Computational notebook: an antibody Fv against a DUF4156 domain-containing protein

The target is a DUF4156 domain-containing protein from Candidatus Rokubacteria bacterium, and the binder is an antibody Fv. HC marks its heavy chain and LC its light chain, and each chain is numbered sequentially from its first residue.

Target sequence: MTRRREAITRAATIAVLLATLATGCSEPRWTLWELRGTDATKKQSGLERQFCETLREQAERNEREVVELFARIDRQVVAAGGRPEPMTRVPITYRCRRDGERLSAQAK

Starting design: VH: EVQLVESGGGLVQPGRSLRLSCAASGFNFSSNYMHWVRQAPGKGLEWVSGIDSYSYRIGYADSVKGRFTISRDNAKNSLYLQMNSLRAEDTALYYCAKAYIDPDNIFSGMDVWGQGTMVTVSS VL: DIQMTQSPSSVSASVGDRVTITCRATQGISTALAWYQQKPGKAPKLLIYAASNLQSGVPSRFSGSGSGTDFTLTISSLQPEDFATYYCQQVLQFPRTFGGGTKVEIK

In silico complex, binder last:
């Protein structure tokens, strides 16, 4: 009788947890961060984890395309005898973190 | 309609500051280099400053380095020029201009210009 | 920095004349040159980019040539609306310096 009551209680607790996860209202939310050297900016908060990772991957692809664009421009400037402009900002990186989490100081 | 509209000019005393704005419409602002070009009364064109599409590369004429700061806000389709420590020789009509640049045509000129905003620096 | 020397500073011409304006860079700039027209009280208008490419909407009487350090804008048959000041600009690198201008006046 005692073990059966514990099993029923655990099943009810699991069912409540699963129902909560299914609604999405109690699930952890995620923030997409943009990192420029030591500066961090929230891009979007309140995201599902997988959607945040999708946005991060897209943002990193876009950044690589931008870097490639400027590299192609610089090669043509040099080939024409010119001086490419130095970068005035560090490259952008992106991170997903849970809402309310602090960013790690170990950005590598 | 492709448009650039400058604002923020006026009469100021030497040593003061002024901030110019340029509102862009009718084109993809974030795909264009943006520039400030000035023209003193009765004089020629002088390139003042430029900024790439992503604000990674910024340049200034020697005459304004350390005093002027160019910036852009791609979400607002806006270009800015913060002008500090103004001098009489900064008196000019200030134009906002755009240039589209891609890997296949990096030698584009400034194809759209605003009407300019007048800055007068006088005691 | 690249300096641009433009000549002549002014030219008097009649409608129908051929007008030639020159621009010289202090170093090679390949074809990284633009030409502009400016009328009094108006913003500059792009005529030519990449030394020889005619901007859309610009009449075919305008042409540009040159590469390296020496460049030419030619108006093959001057029209009344072509009386203006013309500027060259190097577009290779910052600062994107302009020439001093050439005023084309009616004779």
């Amino acid at each position: 009788m005692t073990r059966r009551r514990e099993a029923i209680t655990r099943a009810a607790t699991i069912a409540v947890l699963l129902a909560t996860l299914a609604t999405g209202c109690s699930e952890p939310r995620w923030t997409l961060w943009e990192l420029r050297g030591t500066d961090a900016t929230k891009k979007q908060s309140g995201l599902e984890r997988q959607f945040c990772e999708t946005l991060r991957e897209q943002a990193e692809r876009n950044e690589r395309e931008v870097v490639e664009l400027f590299a192609r421009i610089d090669r043509q400037v040099v080939a024409a005898g010119g001086r490419p402009e130095p970068m005035t900002r560090v490259p952008i990186t992106y991170r997903c973190r849970r809402d309310g989490e602090r960013l790690s100081a170990q950005a590598k | 309609e492709v448009q650039l509209v400058e604002s923020g000019g006026g009469l100021v005393q030497p040593g003061r500051s002024l901030r110019l704005s340029c509102a862009a419409s009718g084109f993809n602002f974030s795909s264009n280099y943006m520039h400030w070009v000035r023209q003193a009364p009765g004089k020629g064109l002088e390139w003042v400053s430029g900024i790439d599409s992503y604000s990674y590369r910024i340049g200034y004429a020697d005459s304004v380095k350390g005093r002027f700061t160019i910036s852009r806000d791609n979400a607002k389709n806006s270009l800015y020029l913060q002008m500090n420590s103004l001098r009489a020789e900064d008196t000019a009509l200030y134009y906002c201009a755009k240039a589209y640049i891609d890997p296949d045509n990096i030698f584009s000129g400034m194809d759209v210009w605003g009407q300019g905003t007048m800055v007068t620096v006088s005691s | 920095d690249i300096q641009m020397t433009q000549s002549p500073s002014s030219v008097s011409a009649s409608v129908g004349d051929r007008v030639t304006i020159t621009c010289r860079a202090t170093q090679g700039i390949s074809t990284a040159l633009a030409w502009y027209q400016q009328k009094p009280g108006k913003a500059p208008k792009l005529l030519i980019y990449a030394a020889s490419n005619l901007q859309s909407g610009v009449p075919s009487r305008f042409s540009g040539s040159g590469s390296g350090t020496d460049f030419t804008l030619t108006i093959s048959s001057l029209q009344p609306e072509d009386f203006a000041t013309y500027y060259c600009q190097q577009v290779l690198q910052f600062p994107r310096t302009f020439g001093g201008g050439t005023k084309v006046e009616i004779k």

The starting design sits on a target helix and the loop that follows it. HC Tyr54 and HC Tyr56 pack on the target's Val66 and Phe70, joined on Phe70 by HC Tyr33 and HC Asp52. HC Arg57 forms a salt bridge with the target's Asp74. HC Pro103, HC Asp104 and HC Ile106 lie further along the helix, near Leu69, Arg72, Ile73 and Gln76. The light chain covers the turn from Val77 to Glu85, mainly through LC Leu92, LC Gln93 and LC Phe94.

Every pose and ranking here is computed, with binding judged in silico by how a model rates the interface; nothing is measured. Each step modifies the template, meaning the best design so far.

1. Step 1 combines HC tyrosine 56 to glycine with LC glycine 28 to aspartate. The variant ranks far worse in silico, and the template stays. In the template, HC Tyr56 packs on the target's Val66, Phe70, Met87 and Arg89 and shares backbone hydrogen bonds with Thr88, while LC Gly28 only grazes Ala80. The variant's pose is too uncertain to read contacts from. Glycine has no side chain to cover that patch, which probably hurts, though the two substitutions are not separated.

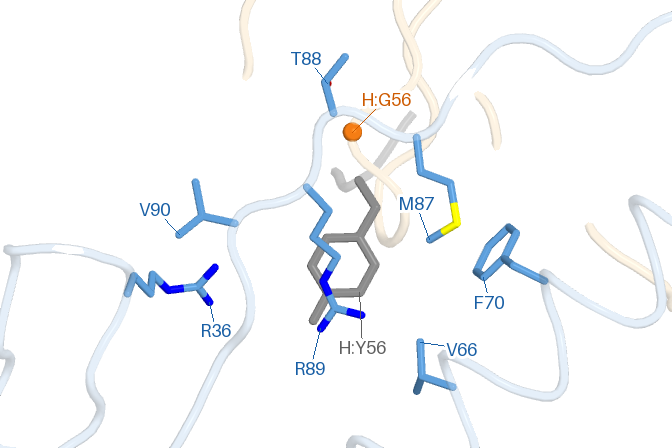
HC tyrosine 56 to glycine near the target's Val66, Phe70, Met87 and Arg89, with the old side chain in gray, the new one in orange and target residues in blue. Here and below, any dashes link polar atoms that lie close in one sampled model; the discussion ignores those that don't recur across predictions.

2. Step 2 makes the substitutions HC serine 30 to aspartate and HC isoleucine 101 to leucine. The pair outperforms the template in silico and replaces it. HC Ile101 only brushes the target's Ile73, whereas HC Leu101 packs on Phe70. HC Tyr54 also gains Leu69 and a backbone hydrogen bond to Arg89, and HC Arg57 reaches Pro86. Residue 30 has no steady target contact before or after. The added hydrophobic contact at Phe70 is a plausible source of the gain, but aspartate 30 may contribute too.

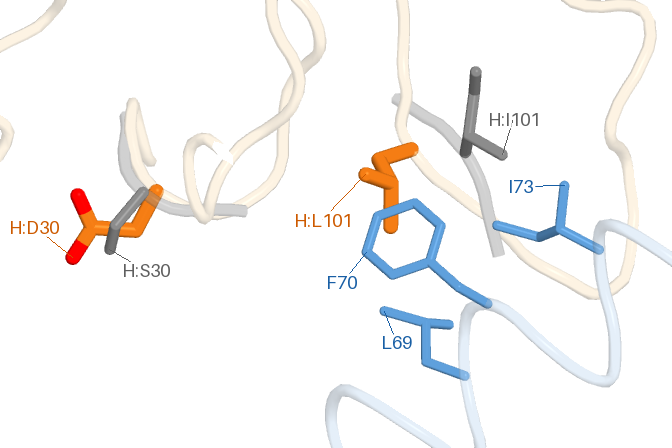
HC isoleucine 101 to leucine and HC serine 30 to aspartate, with the target's Leu69, Phe70 and Ile73.

3. Step 3 joins HC tyrosine 33 to phenylalanine with LC isoleucine 29 to histidine. It ranks far worse in silico, so the template is kept. HC Tyr33 lightly touches the target's Phe70 and Ile73, and HC Phe33 holds neither steadily. LC residue 29 grazes Ala80 in both versions. Elsewhere, HC Leu101 loses Phe70, HC Arg57 loses Pro86 and LC Gln27 loses its hydrogen bond to the backbone of Gly81, while HC Phe107 gains Ala80. These scattered losses fit the drop, but do not say which substitution causes it.

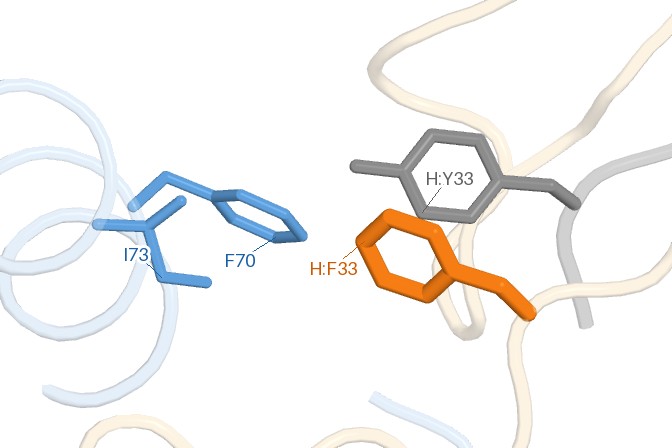
HC tyrosine 33 to phenylalanine beside the target's Phe70 and Ile73.

4. Step 4 pairs HC tyrosine 33 to phenylalanine with HC tyrosine 54 to isoleucine. This variant underperforms the template in silico and is not carried forward. HC Phe33 now packs on the target's Phe70. HC Ile54 keeps Phe70 but gives up Val66, Leu69 and the backbone hydrogen bond to Arg89. HC Leu101 also leaves Phe70, HC Arg57 leaves Pro86, and the salt bridge between LC Asp1 and Arg83 disappears. Isoleucine is smaller than tyrosine and not aromatic, so it likely covers less of the hydrophobic patch.

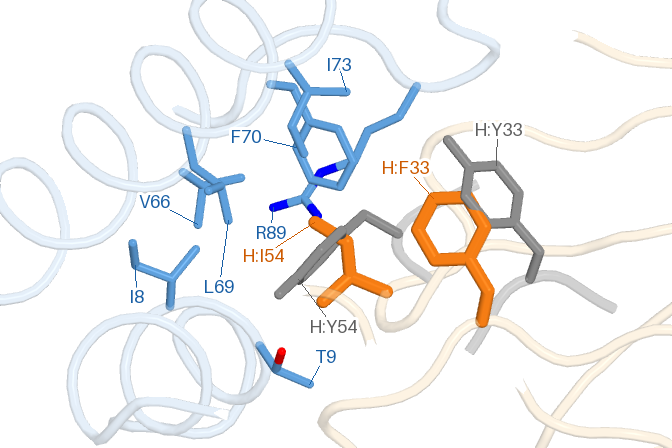
HC tyrosine 54 to isoleucine and HC tyrosine 33 to phenylalanine, with the target's Val66, Leu69, Phe70 and Arg89.

5. Step 5 introduces HC arginine 57 to lysine and HC serine 108 to glycine. In silico the variant ranks better, and it becomes the new template. HC Lys57 keeps the salt bridge with the target's Asp74, the side-chain hydrogen bond to the backbone of Glu85, and packing on Phe70 and Glu85; it trades Pro86 for Met87. HC Tyr56 gains a hydrogen bond to Glu63 and packing on Pro91, while HC Tyr54 loses Leu69. Residue 108 makes no steady target contact. Both residues at 57 are positively charged, so the retained salt bridge is expected; the contacts do not settle why the pair gains.

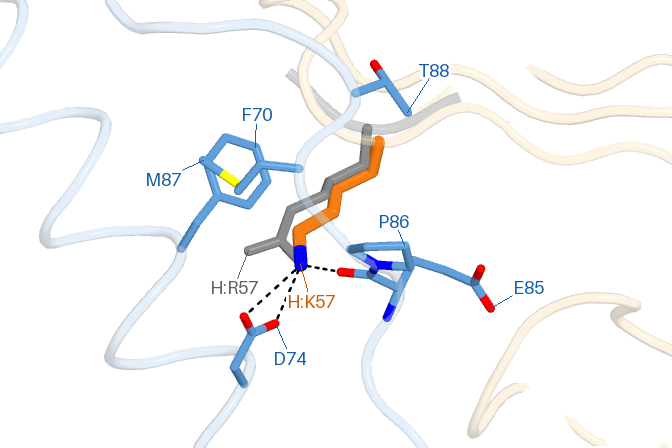
HC arginine 57 to lysine among the target's Phe70, Asp74, Glu85, Pro86 and Met87.

6. Step 6 brings together HC tyrosine 33 to glutamine, HC tyrosine 54 to asparagine and HC isoleucine 58 to serine. The result ranks far worse in silico, leaving the template in place. HC Asn54 retains the backbone hydrogen bond to the target's Arg89 but loses packing on Val66 and Phe70. HC Gln33 loses its light touch on Phe70, and HC Ser58 still only grazes Thr88. HC Leu101 also comes away from Phe70, and HC Tyr56 exchanges Pro91 for Val67. Small, polar asparagine is probably a poor replacement for tyrosine on this hydrophobic patch, although three changes share the result.

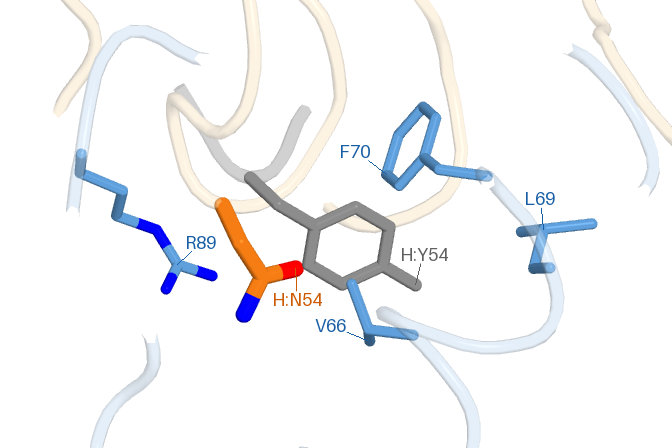
HC tyrosine 54 to asparagine near the target's Val66, Leu69, Phe70 and Arg89.

7. Step 7 changes HC lysine 57 to asparagine and HC proline 103 to aspartate. It underperforms by a wide margin in silico, and the template remains. The starting contacts are substantial: HC Lys57 bridges to the target's Asp74, and HC Pro103 packs on Leu69 and Arg72 with a backbone hydrogen bond to Gln76. No reliable pose shows what replaces them. Asparagine lacks the positive charge that pairs with Asp74, a likely part of the loss.

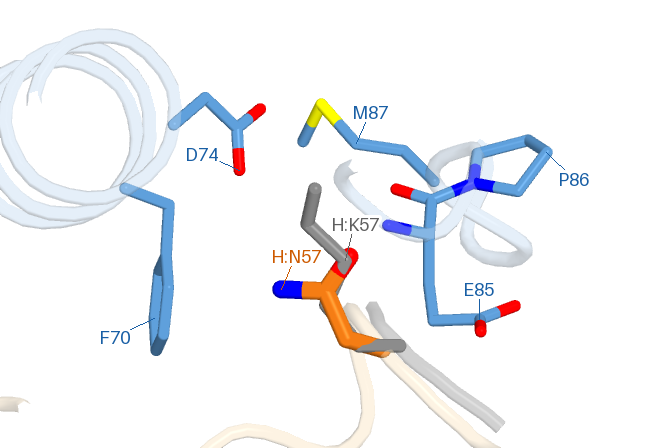
HC lysine 57 to asparagine, with the target's Phe70, Asp74, Glu85 and Met87.

8. Step 8 applies HC lysine 57 to arginine and HC isoleucine 58 to valine. The variant ranks far worse in silico; the template is unchanged. HC Arg57 reproduces every listed contact of the lysine, including the salt bridge with the target's Asp74, and HC Val58 packs on Thr88, which isoleucine merely grazes. The losses lie elsewhere: the backbone hydrogen bond from HC Ser55 to Thr88, HC Tyr56 on Pro91 and HC Leu101 on Phe70. Contacts at the substituted positions do not explain so large a drop.

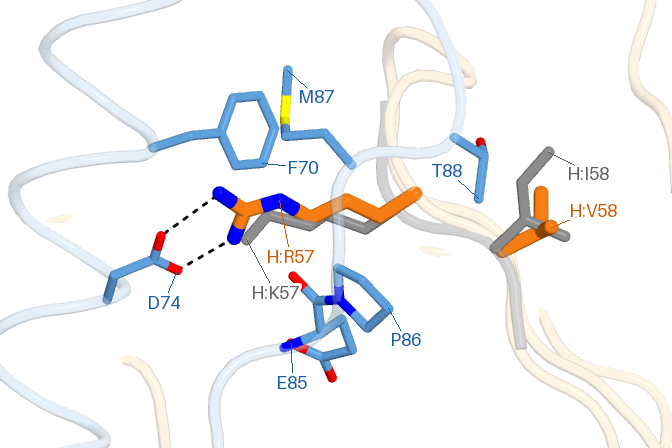
HC lysine 57 to arginine and HC isoleucine 58 to valine, the old binder laid onto the new pose, with the target's Asp74, Glu85 and Thr88.

9. Step 9 tests HC aspartate 52 to valine with HC serine 55 to tryptophan. Together they rank far worse in silico, and the template holds. HC Val52 still packs on the target's Phe70. HC Trp55 keeps the backbone hydrogen bond to Thr88 and adds contacts with Arg36 and Arg89. Nearby, HC Tyr54 loses Phe70, HC Lys57 loses Met87 and HC Tyr56 swaps Pro91 for Val67. The bulk of tryptophan may disturb its neighbors, so new contacts need not mean a better predicted interface.

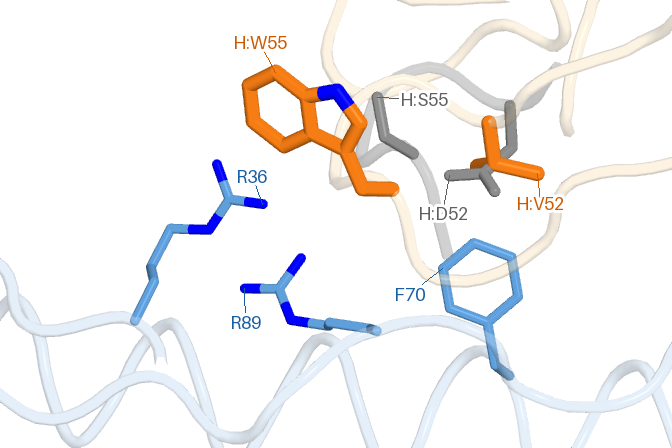
HC serine 55 to tryptophan and HC aspartate 52 to valine, with the target's Arg36, Phe70 and Arg89.

10. Step 10 couples HC tyrosine 54 to tryptophan with HC lysine 57 to glutamate. The pair underperforms heavily in silico, so it is dropped. HC Trp54 holds all the tyrosine's contacts and adds the target's Ile8 and Leu69. HC Glu57 still packs on Phe70 and Glu85, but loses Met87, the salt bridge and the hydrogen bond to the backbone of Glu85. HC Tyr56 loses its Glu63 hydrogen bond and Pro91, gaining Val67. Glutamate now lies close to Asp74, and repulsion between like charges is a likely cause.

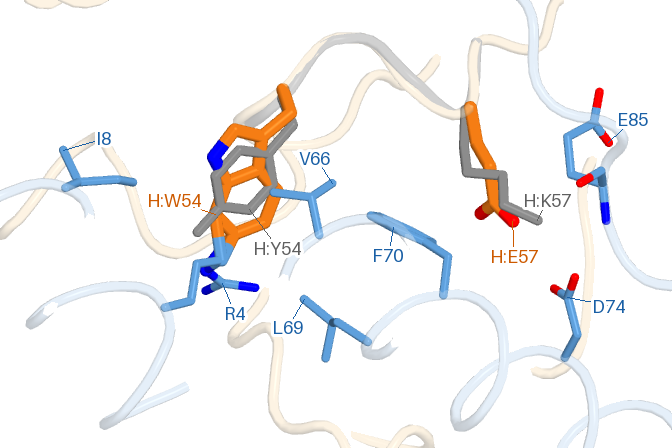
HC lysine 57 to glutamate and HC tyrosine 54 to tryptophan, the old binder laid onto the new pose, with the target's Ile8, Phe70, Asp74 and Glu85.

11. Step 11 combines HC methionine 34 to serine, HC aspartate 52 to serine and HC lysine 57 to arginine. It ranks far worse in silico, and the template carries on. Residue 34 has no steady target contact in either form, and HC Ser52 still packs on the target's Phe70. HC Arg57 keeps the Asp74 salt bridge but loses Met87. HC Tyr54 loses Phe70, and HC Tyr56 loses Val66 and its hydrogen bond to Glu63 while gaining Val67. LC Arg96 gains a salt bridge with Glu85. Reduced aromatic cover may outweigh that gain, but no single substitution can be blamed.

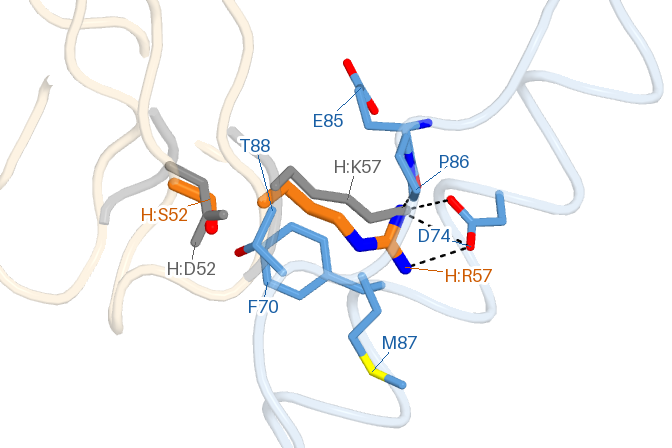
HC lysine 57 to arginine and HC aspartate 52 to serine, with the target's Phe70, Asp74, Glu85 and Met87.

12. Step 12 sets HC aspartate 52 to threonine alongside LC phenylalanine 94 to serine. The variant ranks worse in silico and is not adopted. HC Thr52 still packs on the target's Phe70. LC Ser94 keeps the backbone hydrogen bond to Arg83 and replaces packing on Glu85 with a hydrogen bond. HC Tyr54 loses Phe70, and HC Tyr56 loses Pro91 and its Glu63 hydrogen bond; HC Tyr56 gains Val67 and HC Lys57 gains Pro86. Serine's small side chain probably covers less than phenylalanine's ring, but the two effects remain entangled.

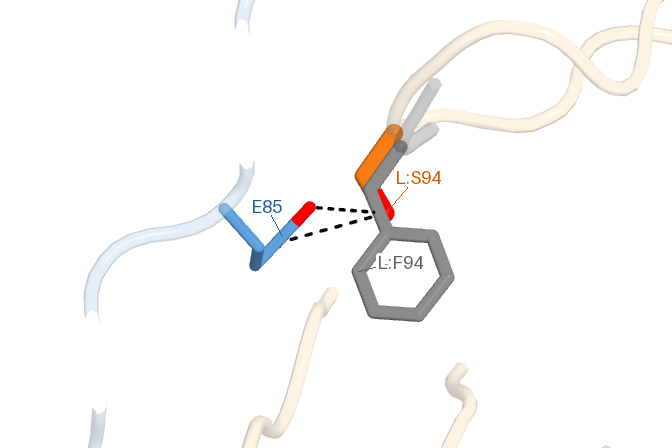
LC phenylalanine 94 to serine beside the target's Glu85, the old binder laid onto the new pose.

13. Step 13 makes three substitutions: HC aspartate 52 to leucine, HC serine 55 to threonine and LC glutamine 93 to leucine. In silico the combination ranks far worse, and the template stands. Beforehand, HC Asp52 packs on the target's Phe70, HC Ser55 forms a backbone hydrogen bond to Thr88, and the side chain of LC Gln93 bonds to the backbone of Arg83. The new pose is too unsure to compare. Leucine cannot replace glutamine's side-chain hydrogen bond, which may account for part of the drop.

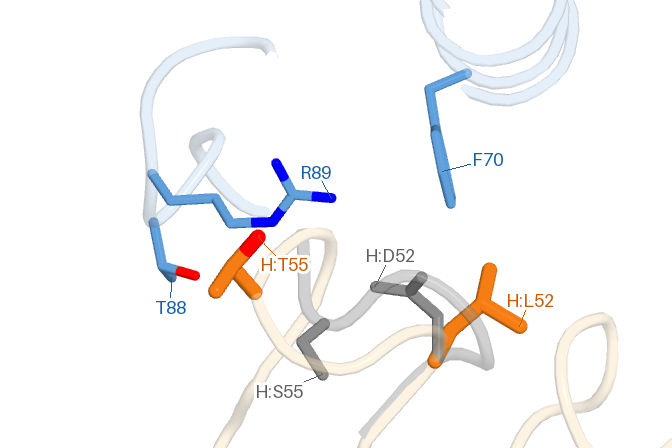
HC serine 55 to threonine and HC aspartate 52 to leucine, the variant laid onto the earlier design's pose, with the target's Phe70, Thr88 and Arg89.

14. Step 14 puts HC lysine 57 to proline together with HC isoleucine 106 to aspartate. It falls far behind the template in silico and goes no further. HC Lys57 supplies the salt bridge to the target's Asp74, and HC Ile106 packs on Ile73 and Gln76. The variant gives no dependable pose. Uncharged proline cannot maintain that salt bridge, a probable contributor, though the change at 106 is not separated from it.

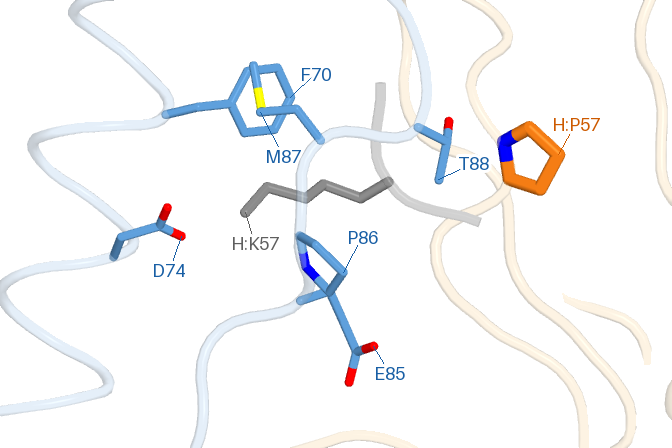
HC lysine 57 to proline, the variant laid onto the earlier design's pose, with the target's Phe70, Asp74, Glu85 and Met87.

15. Step 15 gathers HC isoleucine 58 to valine, LC serine 30 to asparagine and LC phenylalanine 94 to tyrosine. The variant ranks level with the template in silico, and the template is retained. HC Val58 gains packing and a backbone hydrogen bond at the target's Thr88, while HC Ser55 loses its own bond there. LC Asn30 still packs on Ala80, and LC Tyr94 keeps its contacts with Arg83 and Glu85. HC Tyr56 loses Pro91 and its Glu63 hydrogen bond but gains Val67 and a backbone bond with Arg89; HC Lys57 gains Pro86. Tyrosine preserves the aromatic ring at 94, consistent with little overall change.

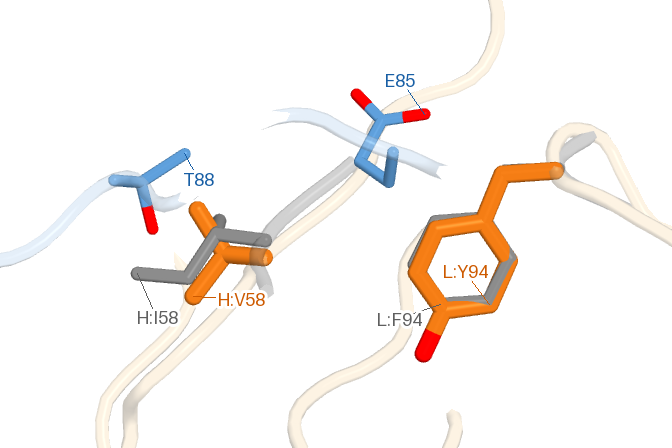
LC phenylalanine 94 to tyrosine and HC isoleucine 58 to valine, with the target's Glu85 and Thr88.

16. Step 16 matches HC tyrosine 33 to phenylalanine with HC proline 103 to histidine. It ranks far worse in silico, so the template persists. HC Phe33 packs on the target's Phe70, but HC His103 only skims Arg72 and Gln76, losing Leu69 and the backbone hydrogen bond to Gln76. HC Leu101 also loses Phe70. Histidine is more polar than proline and may suit Leu69 less well, though the share due to residue 33 is unknown.

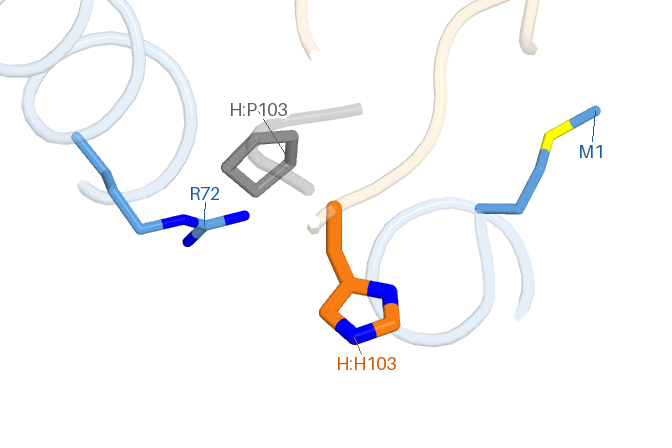
HC proline 103 to histidine, the old binder laid onto the new pose, with the target's Met1 and Arg72.

17. Step 17 unites HC serine 55 to glycine, HC tyrosine 100 to glutamate and LC serine 30 to asparagine. The variant outperforms the template in silico and takes its place. HC Gly55 keeps the backbone hydrogen bond to the target's Thr88, which needs no side chain. HC residue 100 has no steady target contact before or after, and LC Asn30 packs on Ala80 as serine does. The contacts therefore do not explain the gain, nor show which substitution matters.

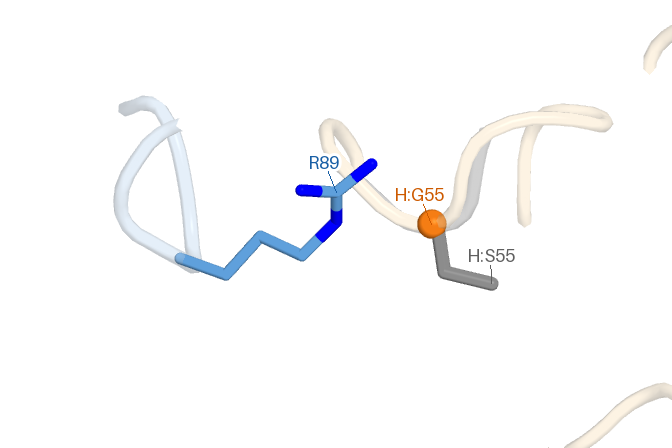
HC serine 55 to glycine, with the target's Arg89.

The variant from step 17 is the best design overall and ranks far better in silico than the starting design. It carries HC Asp30, Gly55, Lys57, Glu100, Leu101 and Gly108, plus LC Asn30.

Final design: VH: EVQLVESGGGLVQPGRSLRLSCAASGFNFDSNYMHWVRQAPGKGLEWVSGIDSYGYKIGYADSVKGRFTISRDNAKNSLYLQMNSLRAEDTALYYCAKAELDPDNIFGGMDVWGQGTMVTVSS VL: DIQMTQSPSSVSASVGDRVTITCRATQGINTALAWYQQKPGKAPKLLIYAASNLQSGVPSRFSGSGSGTDFTLTISSLQPEDFATYYCQQVLQFPRTFGGGTKVEIK

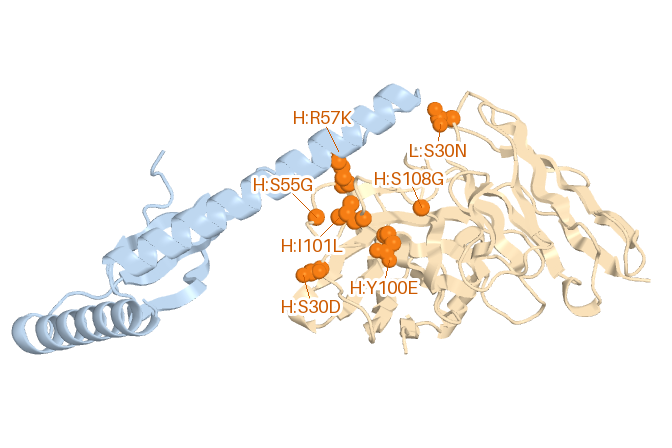
The whole final complex, with the target in pale blue, the binder in pale orange and the side chains that differ from the start as orange spheres.

What this target wants from a binder, as far as the predictions favor anything, is aromatic and hydrophobic cover over the helix around Val66, Leu69 and Phe70. HC Tyr54 and HC Tyr56 carry much of it. Isoleucine, asparagine and tryptophan at 54 all appear in losing combinations, as does glycine at 56. HC Leu101 adds to the cover. HC Tyr33 is also best kept, since every variant that changes it ranks lower, always with other substitutions present.

HC position 57 needs a positive charge facing Asp74. Asparagine, proline and glutamate all coincide with large predicted losses. Lysine is the safer choice over arginine, though the contacts do not show why. HC Asp52 is worth keeping: valine, serine, threonine and leucine all accompany losses, even where contact with Phe70 survives. At HC 55, a small residue is favored: glycine sits in a gain, tryptophan and threonine in losses.

Further along the helix, HC Pro103 and HC Ile106 favor compact hydrophobic side chains; aspartate or histidine at 103 and aspartate at 106 are best avoided. On the light chain, an aromatic residue at 94 looks preferable to serine, position 30 accepts serine or asparagine, and LC Gln93 is a sensible residue to retain. Because nearly every step mixes substitutions, these remain leanings rather than rules, and single changes would test them best.